Biochemist: The target is a CRIB domain-containing protein, possibly just one domain of it. Where does the nanobody sit?

Structural biologist: On a hydrophobic patch formed largely by helices and bordered by charged residues. All structures and outcomes here are computed, so any change in binding is a prediction rather than a measurement.

Biochemist: The target sequence is: MTTTYRLKDGDRVVATSPADFLHQLHIGSRFDSEGTDTEYMHRFAQRLQELEGYFVSTESPDAFLADLVAHGFVIQER

The starting nanobody, numbered sequentially rather than by an antibody scheme, is: QVQLVESGGGLVQPRGSLRLSCAASGFTSRFIRVSWYRQAPGKEREMVSTISLIIGRDNYSDSVKGRFTISRDNAKNTVYLHMNSLKPEDTAVYYCNALSSRGDPWGQGTQVTVSS

The two are predicted to dock like this:
């Protein structure tokens, strides 16, 4: 089962799970592709806090995605 | 307030190349996201390319994929739009727009004209 997520920047990510969502973001990030998905998640959350001013959990991909949706950075479409 | 200044536009032959620049004016600003838009006469402004600093991704409209590339020079706080394989349909005024902690400024635009 796949789900489409729309990002605040207007981009879309198609993923099968929260872990896959994080993975797809990471491998598609031409300017931030180094390291593991977990390392990317931490860098993402740090930049988000610095630039948008709110926190998202990095304890798991599930919590990460849920917090992004709650703050309106991500919209789940189907 | 931070102001953006576009440069690099001009007249170019079909299949030619140009590099547009979008620089912050006056002092350094932290960009969250920078986008290039274009507007041809009689048409609505359309998104061309976006670079997100939070996500670390670049995106392109279907009409420019494979021909245009967005990049950033962190040292100069400048974003570039590298345009290759230019077509007459790319003729437009190109605008950059940034989201920063200090606002969402637009530049005044730079004209790109592609003709034989």
């Amino acid at each position: 089962m796949t789900t489409t997520y729309r990002l605040k920047d207007g981009d879309r990510v198609v993923a099968t799970s929260p872990a896959d969502f994080l993975h797809q973001l990471h491998i598609g990030s031409r300017f931030d592709s180094e390291g593991t998905d977990t390392e990317y998640m931490h860098r993402f959350a740090q930049r988000l806090q610095e630039l948008e001013g709110y926190f998202v959990s990095t304890e798991s991909p599930d919590a990460f995605l849920a917090d992004l949706v709650a703050h309106g950075f991500v919209i789940q479409e189907r | 307030q931070v102001q953006l200044v576009e440069s690099g536009g001009g007249l170019v032959q079909p299949r030619g190349s140009l590099r547009l620049s979008c620089a912050a004016s006056g002092f350094t600003s932290r960009f969250i996201r920078v986008s290039w838009y274009r507007q041809a006469p009689g048409k609505e402004r359309e998104m061309v390319s976006t670079i997100s600093l939070i996500i670390g991704r670049d995106n392109y409209s279907d009409s420019v994929k494979g021909r245009f590339t967005i990049s950033r020079d962190n040292a100069k706080n400048t974003v570039y739009l590298h345009m290759n394989s230019l077509k007459p349909e790319d003729t437009a005024v190109y605008y950059c727009n940034a989201l920063s902690s200090r606002g969402d400024p637009w530049g005044q635009g730079t004209q790109v004209t592609v003709s034989s």

What does the mutation Ile54Leu do, in the nanobody's CDR2?

Structural biologist: It is predicted to bind worse. Ile54 rests against the target's Phe44, Leu48, Leu51 and Phe73, and its backbone hydrogen-bonds to Arg47. Leucine yields no reliable pose, so the starting design remains the parent, the best so far.

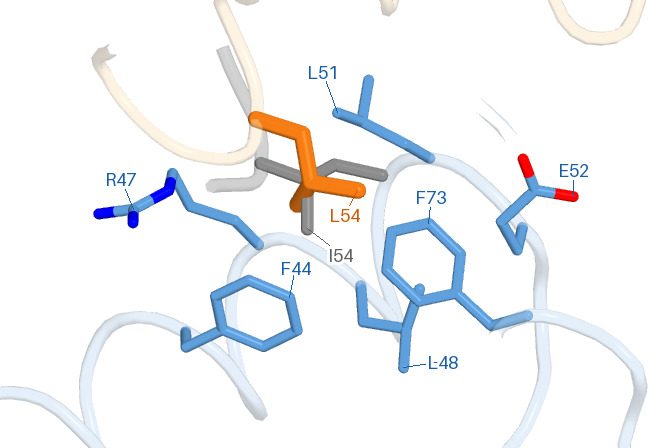
Ile54Leu near target Phe44, Leu48 and Phe73, with the old side chain gray, the new one orange and target residues blue. In every panel, a dashed line is a polar contact in that particular model; a bond that most other predictions lack is treated as absent in the text.

Biochemist: And Ile55Thr, next door?

Structural biologist: The modelled interaction gets stronger, and this becomes the parent. Threonine gives up contact with target Leu7 but keeps Phe44, Phe73 and the backbone hydrogen bond to Tyr40. The binder's Arg57 gains hydrogen bonds to the backbone of target Gln24 and Leu25, so the smaller side chain may let the loop settle.

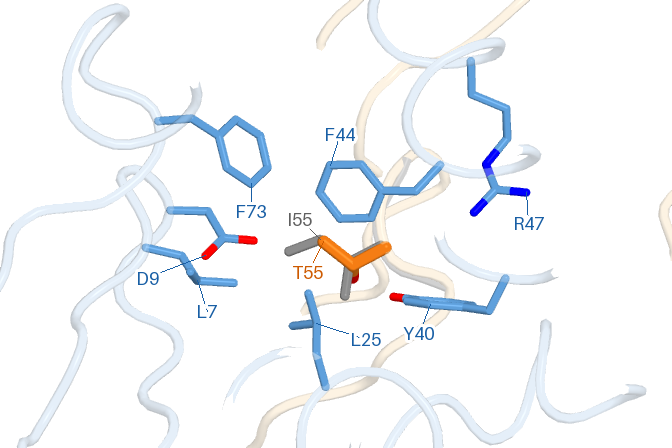
Ile55Thr with target Leu7, Tyr40, Phe44 and Phe73.

Biochemist: How does Ile54Asp fare?

Structural biologist: It is far inferior by the score, with no dependable pose. A carboxylate would probably pay heavily to shed water among target Phe44, Leu48 and Phe73, and Glu52 is close by.

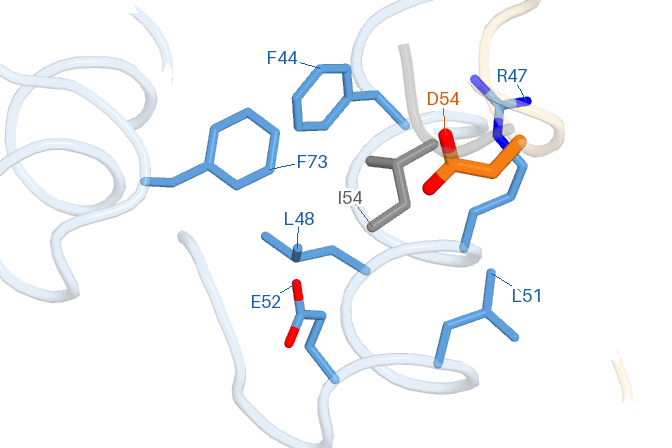
Ile54Asp laid onto the parent's pose, among target Phe44, Leu48, Glu52 and Phe73.

Biochemist: What about Asp58Phe in CDR2?

Structural biologist: It is predicted to be strongly deleterious. Asp58 forms a salt bridge with the target's Arg30 and lies against Phe31. Phenylalanine cannot supply that charge, and the placement becomes uncertain.

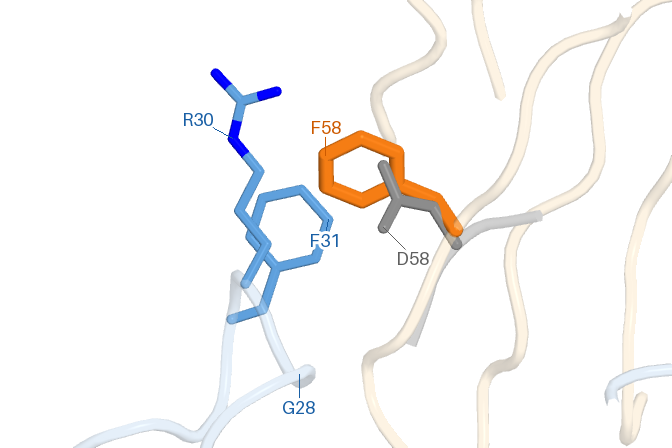
Asp58Phe beside target Arg30 and Phe31.

Biochemist: Asn59Leu, one position along?

Structural biologist: It is superior by the score and is carried forward. In the parent, Asn59 only grazes target Gly10 and Asp11, whereas leucine nestles against both. Closer packing seems more useful here than a loosely engaged amide.

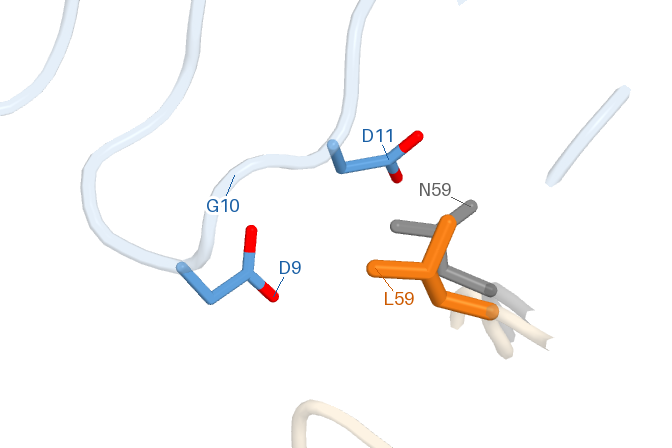
Asn59Leu beside target Gly10 and Asp11.

Biochemist: What does Ile54Leu do on this parent?

Structural biologist: The modelled interaction weakens. Leucine keeps target Phe44, Leu48, Phe73 and the backbone hydrogen bond, trading contact with Glu52 for Arg47. Those similar contacts hardly explain the loss, though isoleucine's branching near the backbone may fit better.

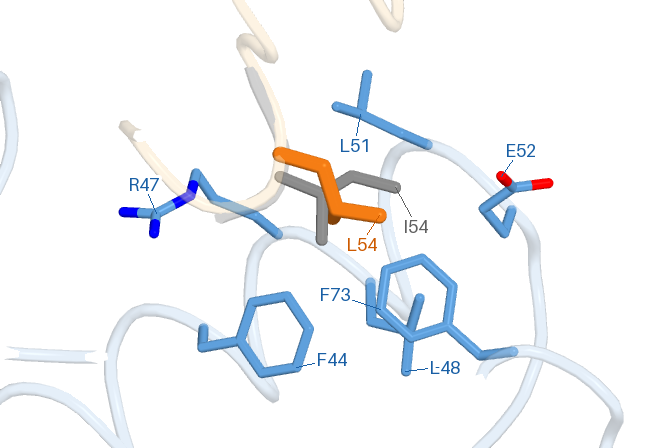
Ile54Leu among target Phe44, Arg47, Leu48 and Phe73.

Biochemist: And Arg57Phe?

Structural biologist: It is predicted to bind much worse, without a trustworthy pose. Arg57 pairs with target Asp11, hydrogen-bonds to the backbone of Gln24 and Leu25, and lies along Gly28 and Ser29. A phenyl ring offers neither charge nor hydrogen-bond donors.

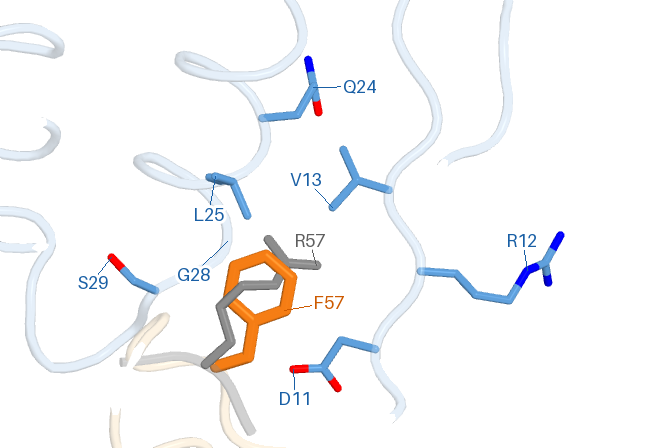
Arg57Phe near target Asp11, Gln24 and Leu25.

Biochemist: What happens with Thr55Arg?

Structural biologist: The modelled interaction gets much weaker, and no pose is convincing. Threonine tucks against target Phe44 and Phe73, where a long, charged side chain probably cannot fit.

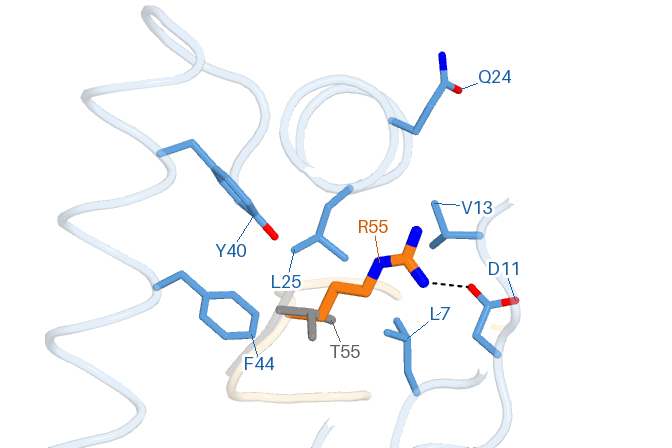
Thr55Arg near target Leu7, Tyr40 and Phe44.

Biochemist: Ile54Met?

Structural biologist: It is far inferior by the score and cannot be placed reliably. Methionine is hydrophobic but flexible and unbranched. With leucine and aspartate also losing, the patch around target Phe44 seems to select for shape as well as hydrophobicity.

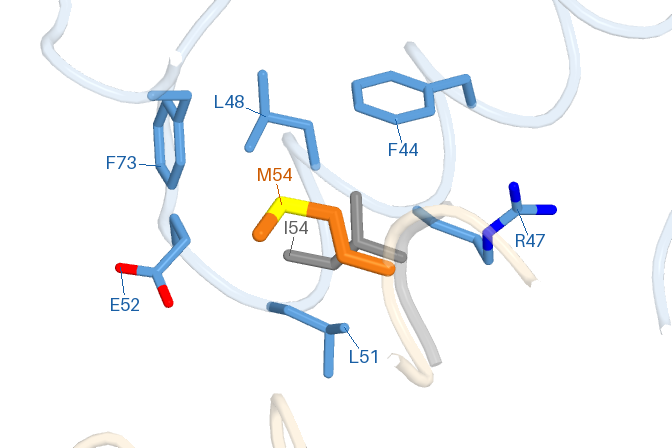
Ile54Met among target Phe44, Leu48 and Phe73.

Biochemist: In CDR1, what about the binder's Arg30Asp?

Structural biologist: It is predicted to be highly deleterious. The arginine makes a salt bridge with target Glu50 and leans on Leu51. Aspartate loses the bridge and scarcely reaches Leu51, while binder Asp58 loses its packing against the target's own Arg30.

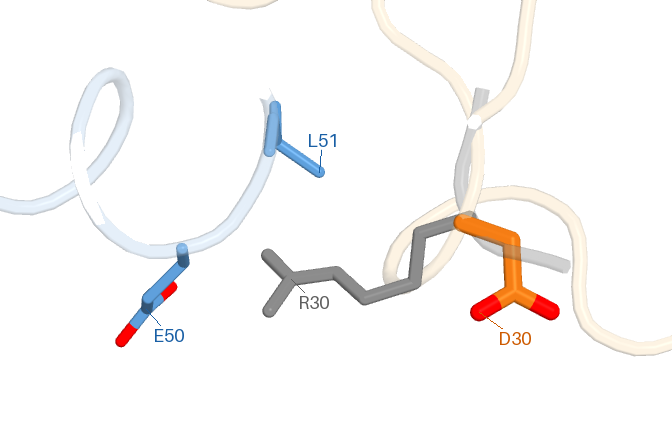
Binder Arg30Asp beside target Glu50 and Leu51.

Biochemist: And Thr50Val in CDR2?

Structural biologist: It is predicted to be about neutral, so the parent stays. Thr50 has no consistent contact, and the similarly sized valine touches target Asp9. A methyl group beside an acidic residue apparently adds little.

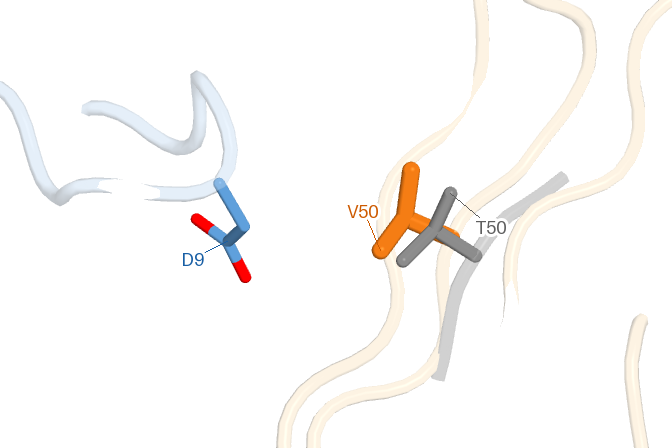
Thr50Val near target Asp9.

Biochemist: How does the binder's Arg30Leu do?

Structural biologist: It is predicted to bind much worse. Leucine cannot pair with target Glu50 and only brushes Leu51. Since neutral and acidic replacements both lose heavily, arginine's positive charge and reach probably matter.

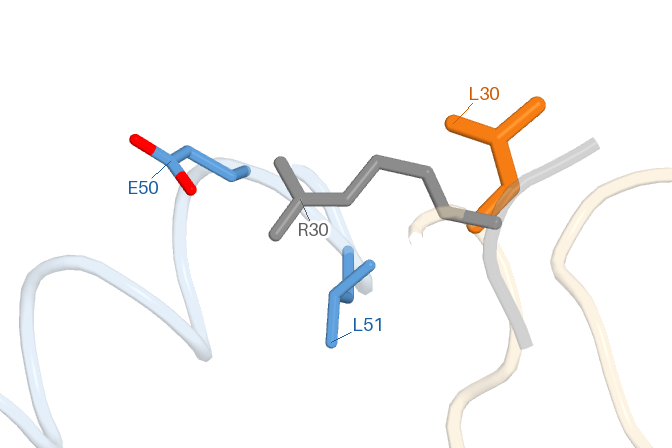
Binder Arg30Leu beside target Glu50 and Leu51.

Biochemist: What about Gly56Asn in CDR2?

Structural biologist: The modelled interaction becomes far weaker. Gly56 makes backbone-to-backbone hydrogen bonds with target Arg30 and Phe31, whereas asparagine bonds to Asp32 instead. Binder Asp58 gains a bond to the target's backbone, but binder Arg30 loses Glu50, Leu53 loses Arg47, and Arg57 loses its bond to Leu25. Binder Arg72 also nears the like-charged target Arg47. Adding a side chain seems to displace the loop.

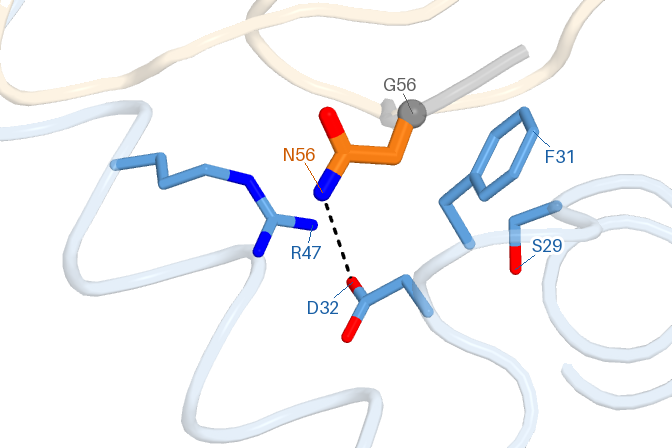
Gly56Asn near target Phe31, Asp32 and Arg47.

Biochemist: Asp58Glu?

Structural biologist: It is much inferior by the score. Glutamate keeps the salt bridge to target Arg30 but loses contact with Phe31. That only partly explains so large a drop; the extra methylene may spoil a close fit.

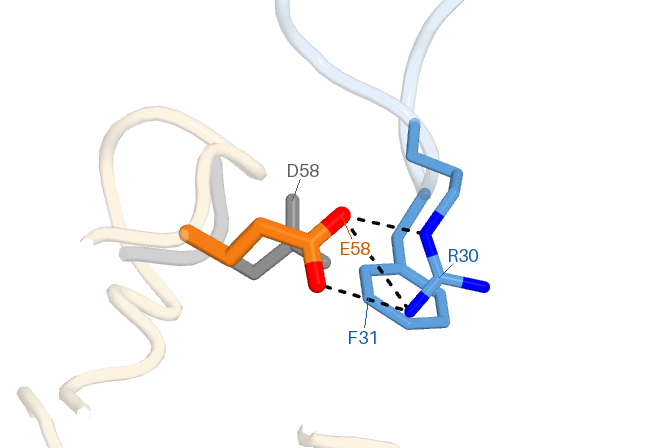
Asp58Glu beside target Arg30 and Phe31.

Biochemist: And Arg57Lys?

Structural biologist: It is predicted to be strongly deleterious. Lysine retains only contact with target Gly28, losing the Asp11 bridge and the bonds to the target's backbone. Binder Arg33 picks up salt bridges to Asp9 and Asp11, but binder Arg30 loses Glu50 and Thr55 loses Phe73. The position appears to need arginine's broad guanidinium group, which can bond in several directions.

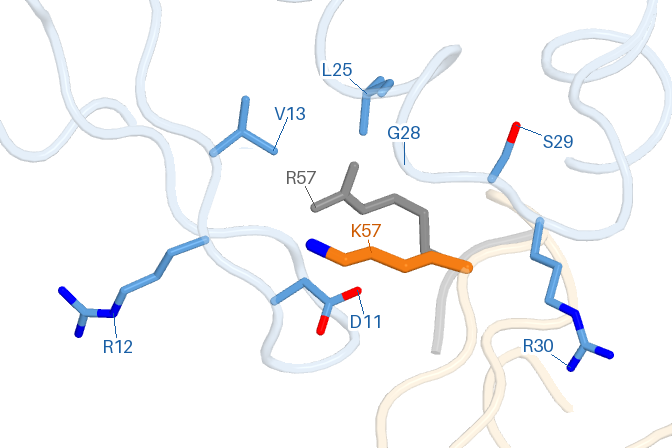
Arg57Lys near target Asp11, Leu25 and Gly28.

Biochemist: What does Leu53Trp do in CDR2?

Structural biologist: It is predicted to be beneficial and becomes the parent. Either residue hydrogen-bonds to target Arg47 through its backbone. Framework Arg72 now rests on target Phe31, while Ile54 leaves Glu52. The ring itself gains no clear contact, so the benefit may be indirect.

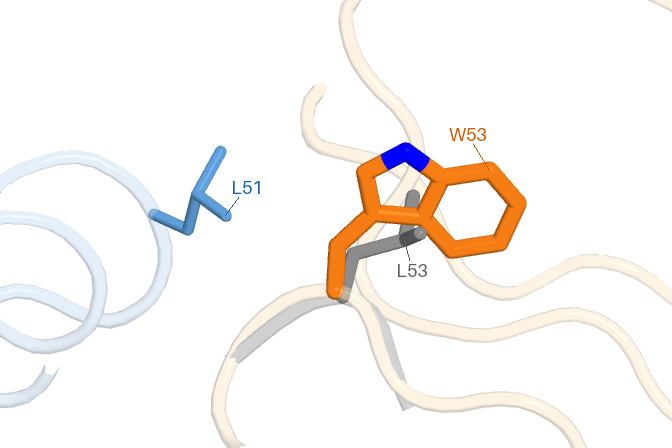
Leu53Trp near target Leu51.

Biochemist: Ile32Val, in CDR1?

Structural biologist: The modelled interaction is essentially unchanged, and isoleucine stays. It lies against target Leu51 and Glu52, which the shorter valine merely skims, suggesting that this packing contributes little.

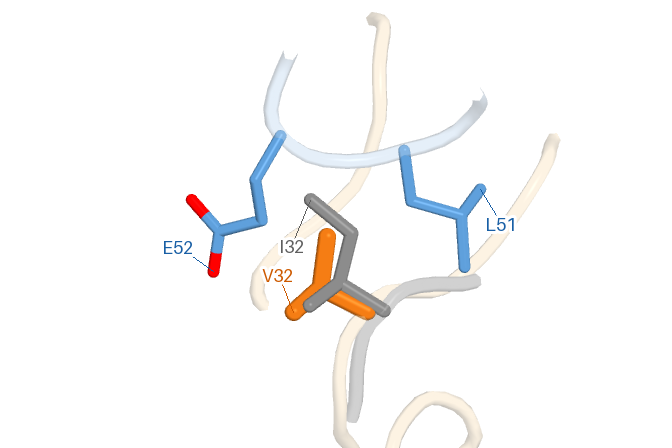
Ile32Val beside target Leu51 and Glu52.

Biochemist: How about Leu59Glu?

Structural biologist: It is predicted to bind worse. Leucine covers target Gly10 and Asp11. Glutamate loses Gly10 and brings its negative charge next to Asp11, probably causing repulsion.

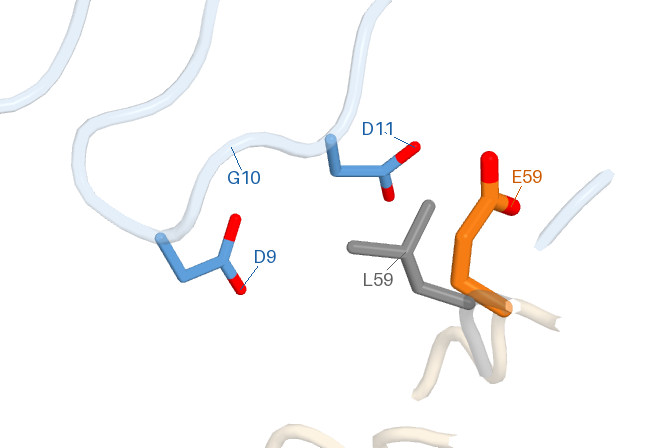
Leu59Glu beside target Gly10 and Asp11.

Biochemist: And Ile51Trp in CDR2?

Structural biologist: It is inferior by the score. Both side chains contact target Phe31, but with tryptophan, binder Arg72 loses its hold on that ring, although Ile54 regains Glu52. The bulky indole may crowd Arg72 out.

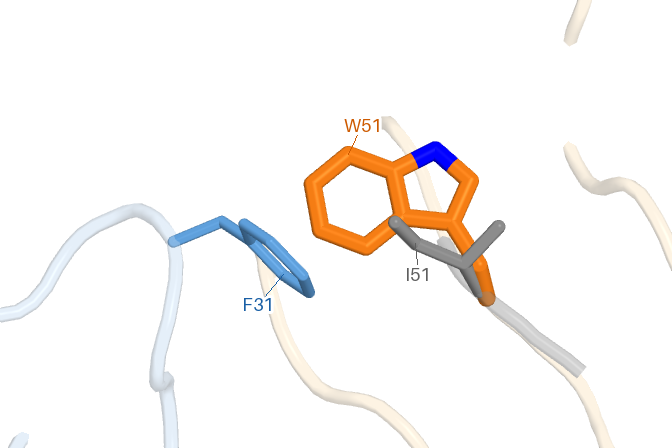
Ile51Trp beside target Phe31.

Biochemist: Which design is best overall?

Structural biologist: Leu53Trp/Ile55Thr/Asn59Leu, which is predicted to bind far better than the start and has a confidently modelled interface.

Its sequence is: QVQLVESGGGLVQPRGSLRLSCAASGFTSRFIRVSWYRQAPGKEREMVSTISWITGRDLYSDSVKGRFTISRDNAKNTVYLHMNSLKPEDTAVYYCNALSSRGDPWGQGTQVTVSS

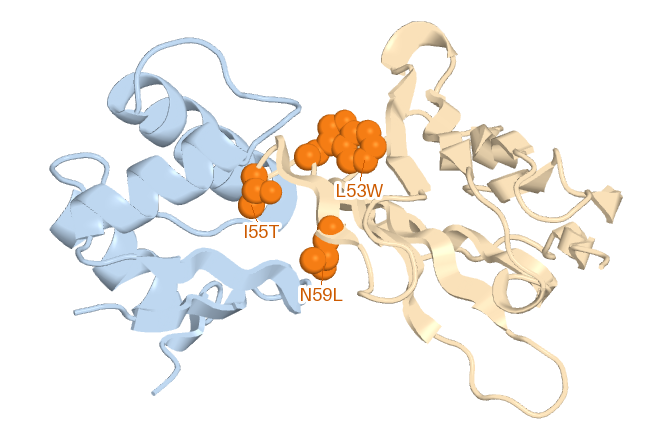
The final complex, with the target pale blue, the binder pale orange and the side chains that differ from the start as orange spheres.

Biochemist: So what does this target want from a binder?

Structural biologist: The predictions favor a closely fitted CDR2. They prefer isoleucine at binder position 54 against target Phe44, Leu48 and Phe73, a small threonine at 55, and glycine at 56, where the backbones meet. Around these, they favor charges of the right shape: binder Arg57 for target Asp11 and the nearby backbone, binder Asp58 for target Arg30, and binder Arg30 for target Glu50. Leucine at 59 and tryptophan at 53 help, while positions 32 and 50 tolerate valine.

They disfavor charge in the hydrophobic patch, an acid at 59 beside target Asp11, extra bulk at 51 or 56, and breaking the salt bridges. At 54, 57 and 58, even conservative replacements are predicted to weaken binding.